Researcher: The target is the tRNA(fMet)-specific endonuclease VapC from an unclassified Methanoregula.

Target sequence: MDTCFLIDLLRAHPGALKIARQEKHLRTTAISSAEFLLGAKKSGNRNLQSLSEKLIGYFPVLPFDDESAVVYADIACALSRKGRRISSMDELIAAIALQHTEPLVTRDRHFADIEGLETISY

Starting nanobody, numbered sequentially along the chain: QVQLQESGGGLVQPGGSLRLSCAASGSIADYNDVGWYRQAPGKQREPVAISPEFGSTFYAEPVKGRFTISRDNAQNKVYLQMNSLKPEDTAVYYCWLYKVLGLTESWGQGTQVTVSS

Backbone model:
């Protein structure tokens, strides 16, 4: 799951809920979780912050580790050669997803430039 | 998990109005979001209106400006005001509650709305 998907679950986005009904083994990444929690803290809304923290606790979290770092470097270099770099956070998220051979649930079409990454759009 | 019962459906002429009501068996205040879905014959259930706790109310494009969702936490009710009804609005309408923690949805049994041509 990317950061936008977490936000969309919080806001009851119909497309995100449809994915959540269909997929039984959703997992987040440490990077997606970090971005999501940062956004909640910046809002200044303590109810939103509390809910966001509890929502993250609902999913297994895939860590960013040494293997993720190798995959990230390959992604970043390949995108650089194409002139198609995306945000560093998105590249790190993609690296974790690709490391585990998991499709990434996202609305962001920029992930399509990453070779070998399967995406589930909504 | 609360039980939901819709009412206010029925037969109406094009251009008419209906107000759907959804009564919950318990408190709806613990639910983050409330909504209405509909299912026309031979079609998949689709969202009509969703009032989230955080963010803007969603209305499906065909109903924007015609339908209005509201909730009354004190009476444990959710409403859908449907104006300027069209034959295309003919469907079974379902009340829906969503709790973010647990990704838990509660559905009503549905009420038939028929807009005769």
């Amino acid at each position: 799951m990317d950061t936008c998907f977490l936000i969309d679950l919080l806001r009851a986005h119909p497309g995100a809920l449809k994915i959540a009904r269909q997929e039984k083994h959703l997992r987040t990444t440490a990077i997606s979780s970090a971005e999501f929690l940062l956004g909640a803290k910046k809002s200044g809304n303590r109810n939103l912050q509390s809910l966001s923290e509890k929502l993250i606790g609902y999913f297994p979290v895939l860590p960013f580790d040494d293997e993720s770092a190798v995959v990230y470097a390959d992604i970043a270099c390949a995108l650089s050669r194409k002139g198609r770099r995306i945000s560093s956070m998105d590249e790190l998220i993609a690296a974790i997803a690709l490391q585990h051979t998991e499709p990434l649930v996202t609305r962001d079409r920029h992930f399509a430039d990453i070779e070998g990454l399967e995406t589930i759009s909504y | 998990q609360v039980q939901l019962q819709e009412s206010g459906g029925g037969l109406v002429q094009p251009g008419g109005s209906l107000r759907l009501s959804c009564a919950a068996s318990g408190s709806i205040a613990d639910y983050n979001d409330v909504g209405w879905y509909r299912q026309a014959p031979g079609k998949q259930r689709e969202p009509v209106a969703i009032s989230p706790e955080f963010g803007s109310t969603f209305y499906a494009e065909p109903v924007k400006g015609r339908f209005t969702i509201s909730r009354d936490n004190a009476q444990n009710k959710v409403y859908l005001q449907m104006n300027s009804l069209k034959p295309e609005d003919t469907a079974v309408y379902y009340c829906w509650l969503y709790k973010v923690l647990g990704l838990t949805e509660s559905w009503g049994q549905g009420t038939q709305v028929t807009v005769s041509s």

Modeller: Every structure and effect on binding here comes from computation, not from experiment.

Researcher: Would an I50M+E105Y variant be preferred over the starting design for engaging the target?

Modeller: No, the starting design is predicted to bind better. Its Ile50, in CDR2, rests against target Pro14, and its Glu105, in CDR3, forms a salt bridge with target Arg21. The variant has no reliable placement on the target. Tyrosine lacks the charge for that bridge, a plausible cost, but either change could be responsible.

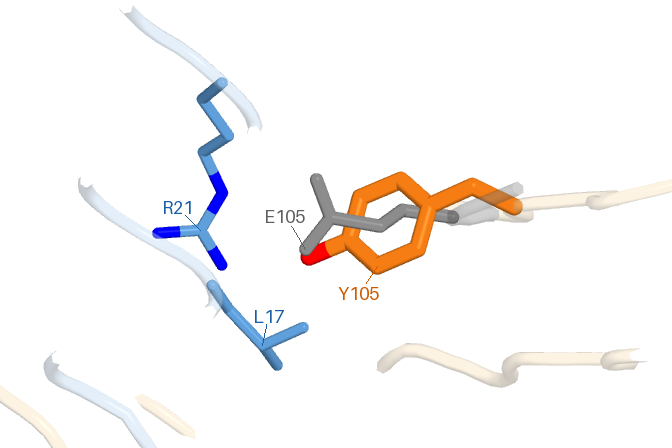
E105Y near target Leu17 and Arg21, with the variant laid onto the earlier pose, the old side chain gray, the new one orange and target residues blue. These views use one predicted model apiece and draw its polar contacts as dashes; the text goes by what most predictions agree on, which may be fewer bonds.

Researcher: Any binding penalty from F54I?

Modeller: Yes, a predicted penalty. Binder Phe54, in CDR2, lies against Asn47, Leu48 and Leu51 on a target helix. Isoleucine is also hydrophobic but smaller, and with it the complex cannot be modelled confidently. This design may depend on the ring's broad contact.

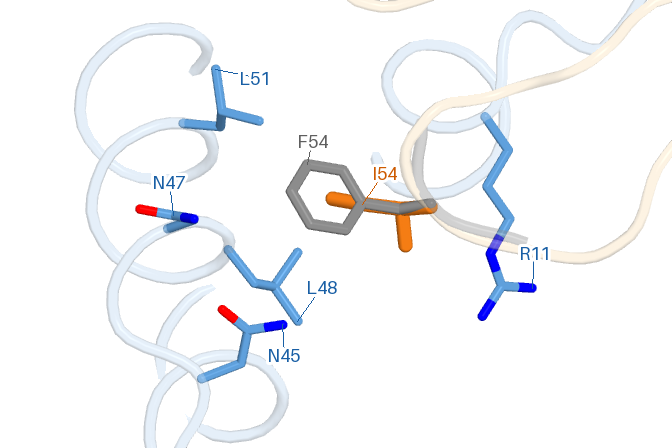
F54I with target Arg11, Asn45, Asn47, Leu48 and Leu51.

Researcher: Might F58Y+Y98R be expected to bind more poorly?

Modeller: No, it is expected to bind far better, and becomes the working design. In CDR3, Tyr98 hydrogen-bonds to the backbone of target Leu9. Arg98 reaches the backbones of both Leu9 and Leu10 while keeping the packing on Ala12 and Leu17. Arginine's several hydrogen-bond donors suit the carbonyls exposed at the end of a helix. Binder position 58, in CDR2, stays against target Pro14.

Elsewhere, binder Asn32 and Leu103 gain contact with target Leu51 and Tyr58 respectively, while Ile50 leaves Pro14 and Leu101 leaves Leu51. The added hydrogen bonding is an attractive explanation, though the credit belongs to the pair of changes.

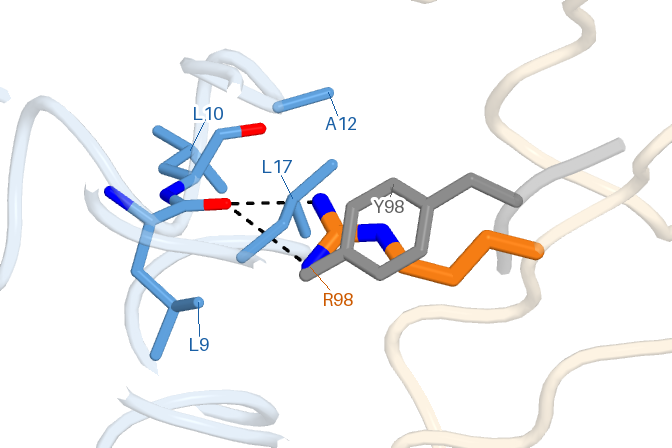
Y98R with target Leu9, Leu10, Ala12 and Leu17.

Researcher: How would binding shift if the working design took on V100T+G102R, both in CDR3?

Modeller: It would likely weaken, by the prediction. Val100 sits against target Leu51 and Leu55, whereas Thr100 only grazes Leu10. Arg102, like the glycine, hardly reaches target Tyr58. Swapping a methyl for a hydroxyl plausibly suits this leucine patch poorly, although the arginine may contribute too.

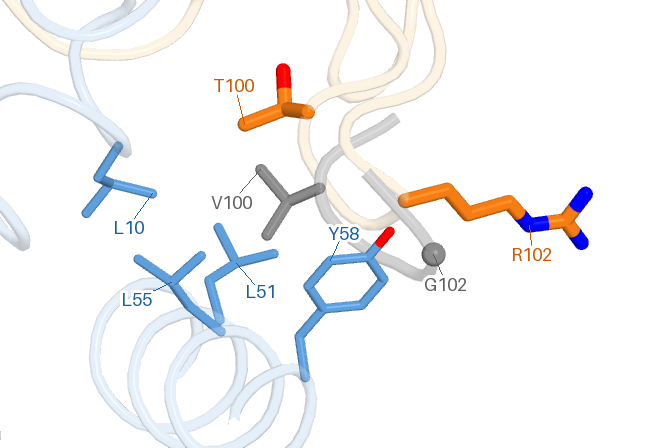
V100T+G102R with target Leu10, Leu51, Leu55 and Tyr58.

Researcher: Would G55S+G102D be preferred over the working design?

Modeller: No, the working design keeps the predicted advantage. Ser55, in CDR2, settles against target Arg11, which glycine only brushes, but binder Pro52 loses its own contact there. Binder Phe54 trades target Asn47 for Leu10, and Asp102 remains at the fringe of target Tyr58. Contacts are largely reshuffled, and neither change can be singled out.

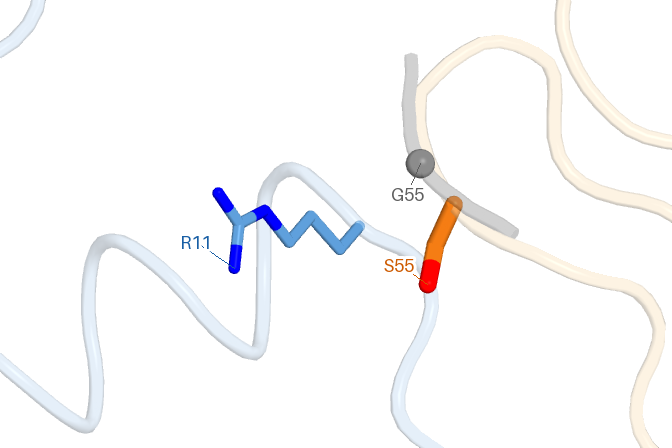
G55S beside target Arg11.

Researcher: Any penalty from G102P on its own?

Modeller: Yes, the model gives it a penalty. Pro102 makes real contact with target Tyr58 where glycine scarcely does, and the backbone of binder Leu103 gains a hydrogen bond to that tyrosine. These gains don't explain the result. Perhaps the loop needs the backbone freedom of glycine.

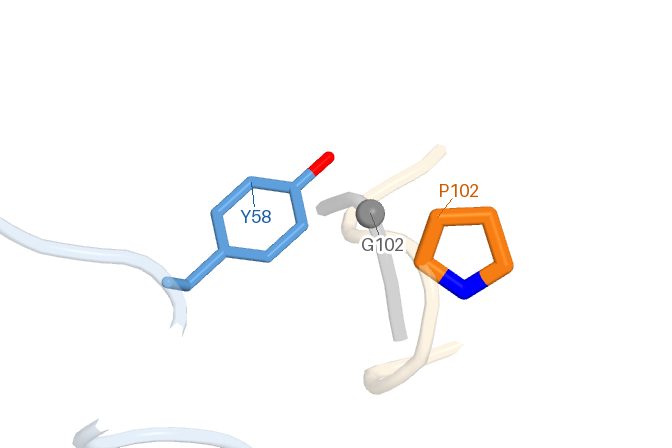
G102P beside target Tyr58.

Researcher: Might G55Q+R98E be expected to bind more poorly?

Modeller: Yes, far poorer binding is expected, and no dependable pose emerges. Glutamate cannot donate Arg98's hydrogen bonds to the target's Leu9 and Leu10 backbone, and would bring negative charge toward those carbonyls. That is a likely cause, but glutamine also adds bulk where Gly55 skims target Arg11.

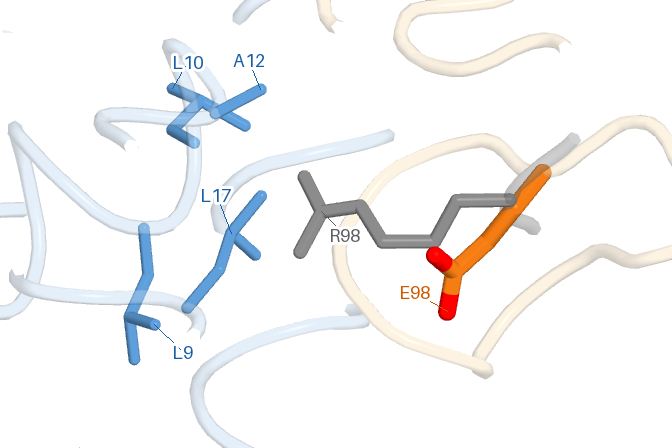
R98E with target Leu9, Leu10, Ala12 and Leu17.

Researcher: How would binding shift with G102L?

Modeller: It is predicted to weaken. Leucine makes no more of target Tyr58 than glycine does, and the other contacts hold, so they offer no explanation. Arginine, aspartate, proline and leucine at this position all appear in poorer designs, which suggests that the loop prefers glycine's flexibility or small size.

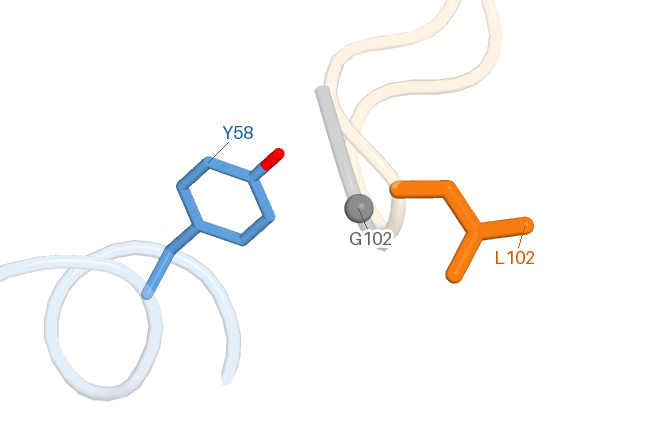
G102L beside target Tyr58.

Researcher: Would E105L be preferred for engaging the target?

Modeller: No, the working design is predicted to bind far better. Leucine cannot replace Glu105's salt bridge to target Arg21, and the variant's position on the target becomes uncertain. Because this change comes alone, it is good evidence that the glutamate matters, probably through that charge pairing.

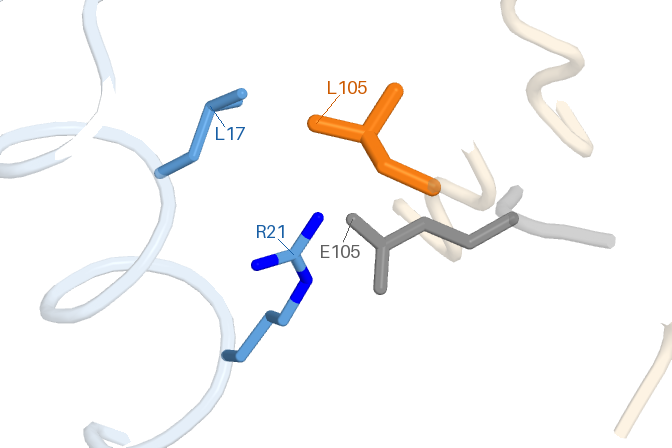
E105L with target Leu17 and Arg21.

Researcher: Any binding penalty from F54W+W96D?

Modeller: Yes, a large computed penalty, with no trustworthy pose. Trp96, in CDR3, covers target Leu17, and aspartate would leave a small, charged group facing that hydrophobic side chain. Tryptophan at 54 might also crowd the spot Phe54 fills against target Asn47, Leu48 and Leu51. The two effects can't be separated.

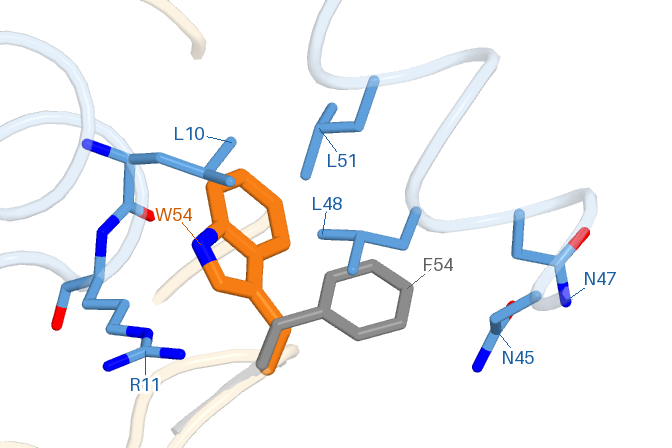
F54W laid onto the earlier pose, with target Leu10, Arg11, Asn45, Asn47, Leu48 and Leu51.

Researcher: Might I50W+W96E be expected to bind more poorly?

Modeller: Yes, much poorer binding is expected, and the model cannot settle on a complex. Ile50 lightly touches target Ala12, Pro14 and Leu17, and tryptophan may be too large there. Meanwhile, an acid again replaces Trp96's cover over Leu17. That shared feature points toward Trp96, though each design carries a second change.

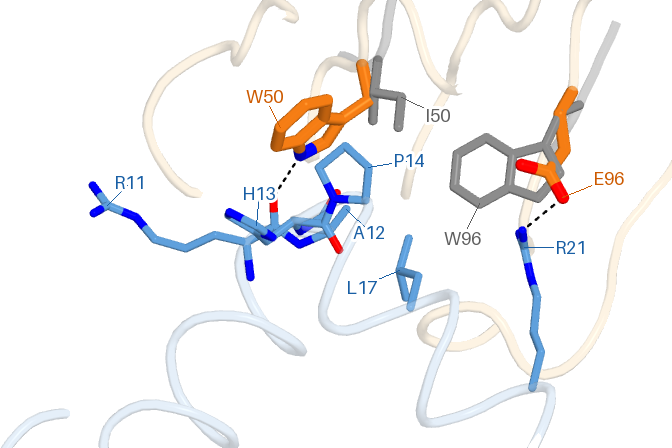
I50W+W96E with target Arg11, Ala12, His13, Pro14, Leu17 and Arg21.

Researcher: How would binding shift with I50M alone?

Modeller: The prediction is that it weakens. Met50 packs against target Pro14 more closely than isoleucine does, and the backbone of binder Gly102 gains a hydrogen bond to target Tyr58. The contacts don't account for the decline. Isoleucine's stiffer, branched side chain may simply sit better in the nanobody.

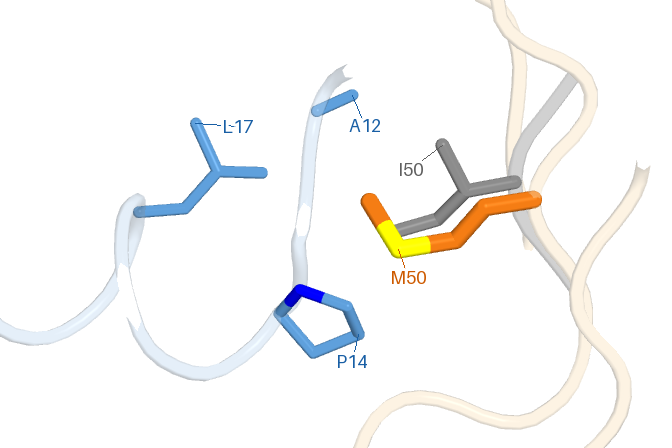
I50M with target Ala12, Pro14 and Leu17.

Researcher: Would R98V+E105S be preferred over the working design?

Modeller: No, the working design is far ahead in predicted binding, and the variant finds no convincing placement. Valine's side chain cannot hydrogen-bond to the target's Leu9 and Leu10 backbone as Arg98 does, and serine cannot form Glu105's salt bridge to target Arg21. Two polar anchors go at once, so their shares are unknown.

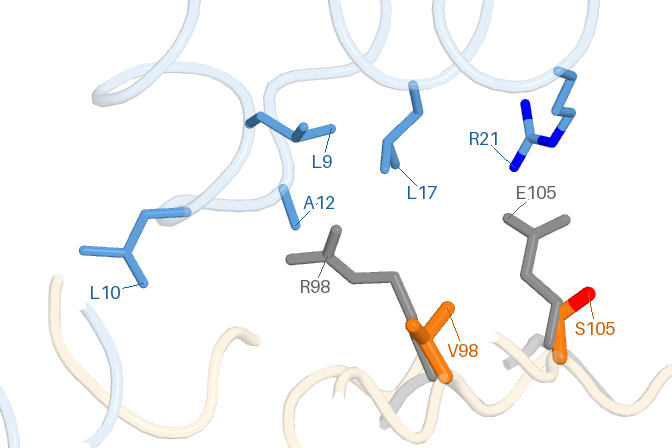
R98V+E105S laid onto the earlier pose, with target Leu9, Leu10, Ala12, Leu17 and Arg21.

Researcher: Any penalty from F54Y+Y58H?

Modeller: None predicted, and no bonus either, so the working design stays. Tyr54 keeps phenylalanine's contacts with target Leu48 and Leu51 but drops Asn47. Binder His58 still meets target Pro14, and adds packing on His13 and a hydrogen bond to the Arg11 backbone. Both changes may be tolerated, or one may offset the other.

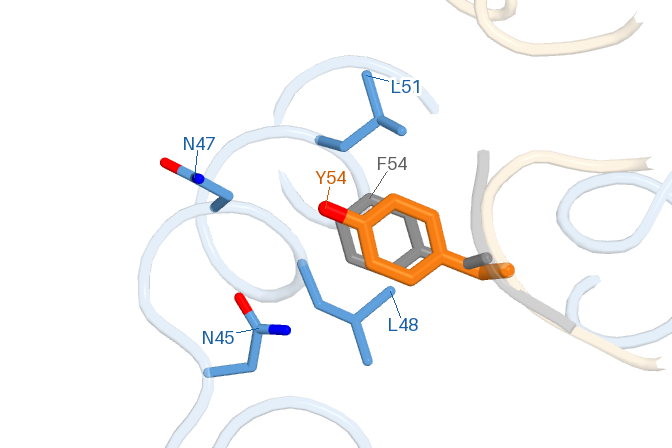
F54Y with target Asn45, Asn47, Leu48 and Leu51.

Researcher: Might N32Y+L103M be expected to bind more poorly?

Modeller: Yes, far more poorly in the model. Asn32, in CDR1, touches target Leu51, while Tyr32 finds no lasting contact. In CDR3, Leu103 lies against target Tyr58 and Phe59, whereas Met103 moves to Leu9 and Leu55. Binder Tyr31 gains a hydrogen bond to target Asn47, but Arg98 loses its bond to Leu10, Val100 leaves Leu55 and Pro52 leaves Arg11. The pair seems to unsettle several anchors together.

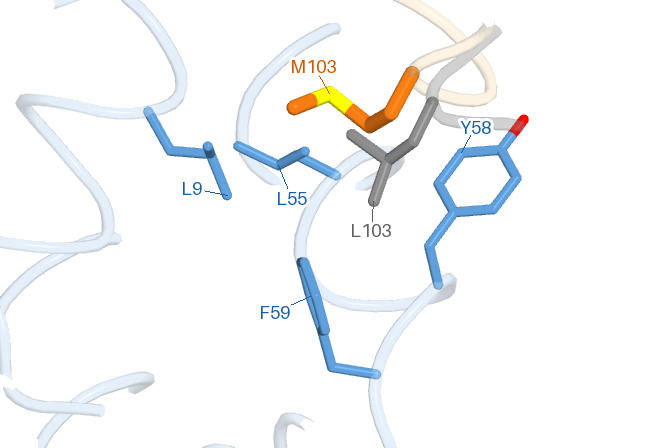
L103M with target Leu9, Leu55, Tyr58 and Phe59.

Researcher: How would binding shift with D33E+G55E?

Modeller: It is predicted to weaken sharply, leaving no credible pose. Asp33, in CDR1, sits against target Ala12, where a longer side chain may not fit. Glu55 might in principle pair with target Arg11, which Gly55 brushes, but nothing supports that here. Every design replacing Gly55 fares worse, though always with another change present.

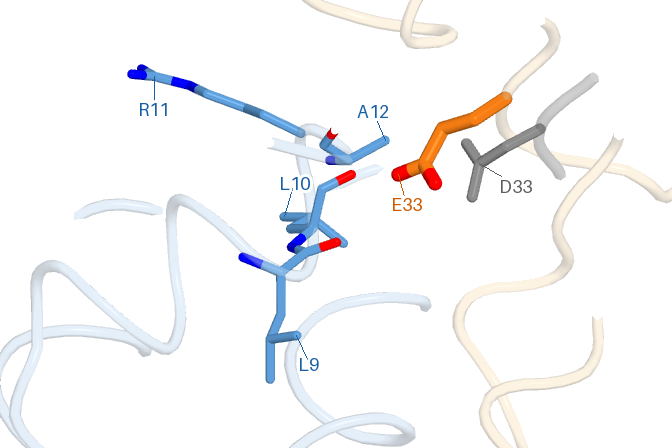
D33E with target Leu9, Leu10, Arg11 and Ala12.

Researcher: Would F54I, now made alongside Tyr58 and Arg98 in the binder, be preferred?

Modeller: Yes, it is predicted to bind better, and becomes the working design. Ile54 keeps phenylalanine's contacts with target Leu48 and Leu51 and exchanges Asn47 for Leu10, giving it three leucine partners. Neighbouring binder Glu53 now hydrogen-bonds to target Asn47 and lies against Leu51, which Asn32 leaves. Framework Trp107 also reaches target Arg21.

The same change is unfavourable in the starting design. Perhaps F58Y+Y98R secures the binder enough for this loop to settle around a smaller side chain. A change's value can depend on the rest of the sequence.

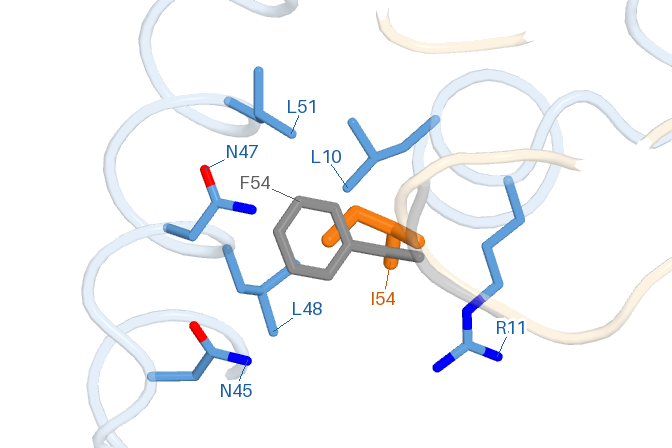
F54I with target Leu10, Arg11, Asn45, Asn47, Leu48 and Leu51.

Researcher: Any binding penalty from I54H+E105Y?

Modeller: Yes, a large predicted one, with no well-defined complex. Histidine is more polar than the isoleucine nestled among target Leu10, Leu48 and Leu51, and tyrosine removes the salt bridge to target Arg21. Given the E105L result, losing the glutamate could be enough, so histidine's own effect is unclear.

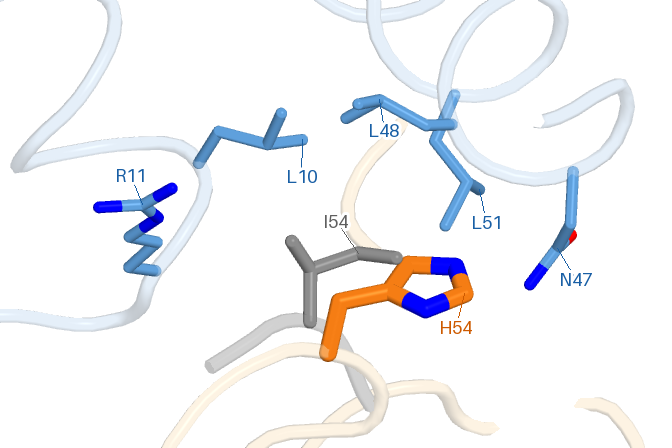
I54H laid onto the earlier pose, with target Leu10, Arg11, Asn47, Leu48 and Leu51.

Researcher: Which design comes out best overall?

Modeller: The one carrying F54I+F58Y+Y98R. Its interface is modelled confidently, and it is predicted to bind far better than the start.

Final sequence: QVQLQESGGGLVQPGGSLRLSCAASGSIADYNDVGWYRQAPGKQREPVAISPEIGSTYYAEPVKGRFTISRDNAQNKVYLQMNSLKPEDTAVYYCWLRKVLGLTESWGQGTQVTVSS

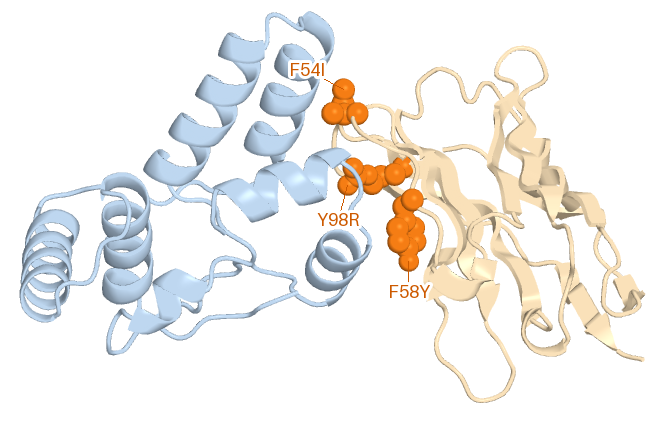
The whole final complex, with the target pale blue, the binder pale orange and the side chains that differ from the start as orange spheres.

Researcher: So what does this target want from a binder?

Modeller: The predictions favor hydrophobic packing held between two polar anchors. One is a hydrogen-bond donor, Arg98, reaching the backbone of target Leu9 and Leu10. The other is an acid, Glu105, paired with target Arg21, which framework Tyr37 also hydrogen-bonds to.

For the packing, they favor aliphatic side chains at binder positions 54, 100 and 103, covering target Leu10, Leu48, Leu51, Leu55, Tyr58 and Phe59, with isoleucine at 54 preferred only once F58Y+Y98R is present. They also favor keeping Trp96 over target Leu17 and a ring at binder position 58 against target Pro14.

They argue most directly against removing the charge at binder position 105, replacing Gly102 or putting methionine at 50. Less certainly, since these changes come in pairs, they disfavor acids at 96 or 98, a polar residue at 100, and larger side chains at 32, 33 or 55. An extra contact alone is no assurance of better predicted binding.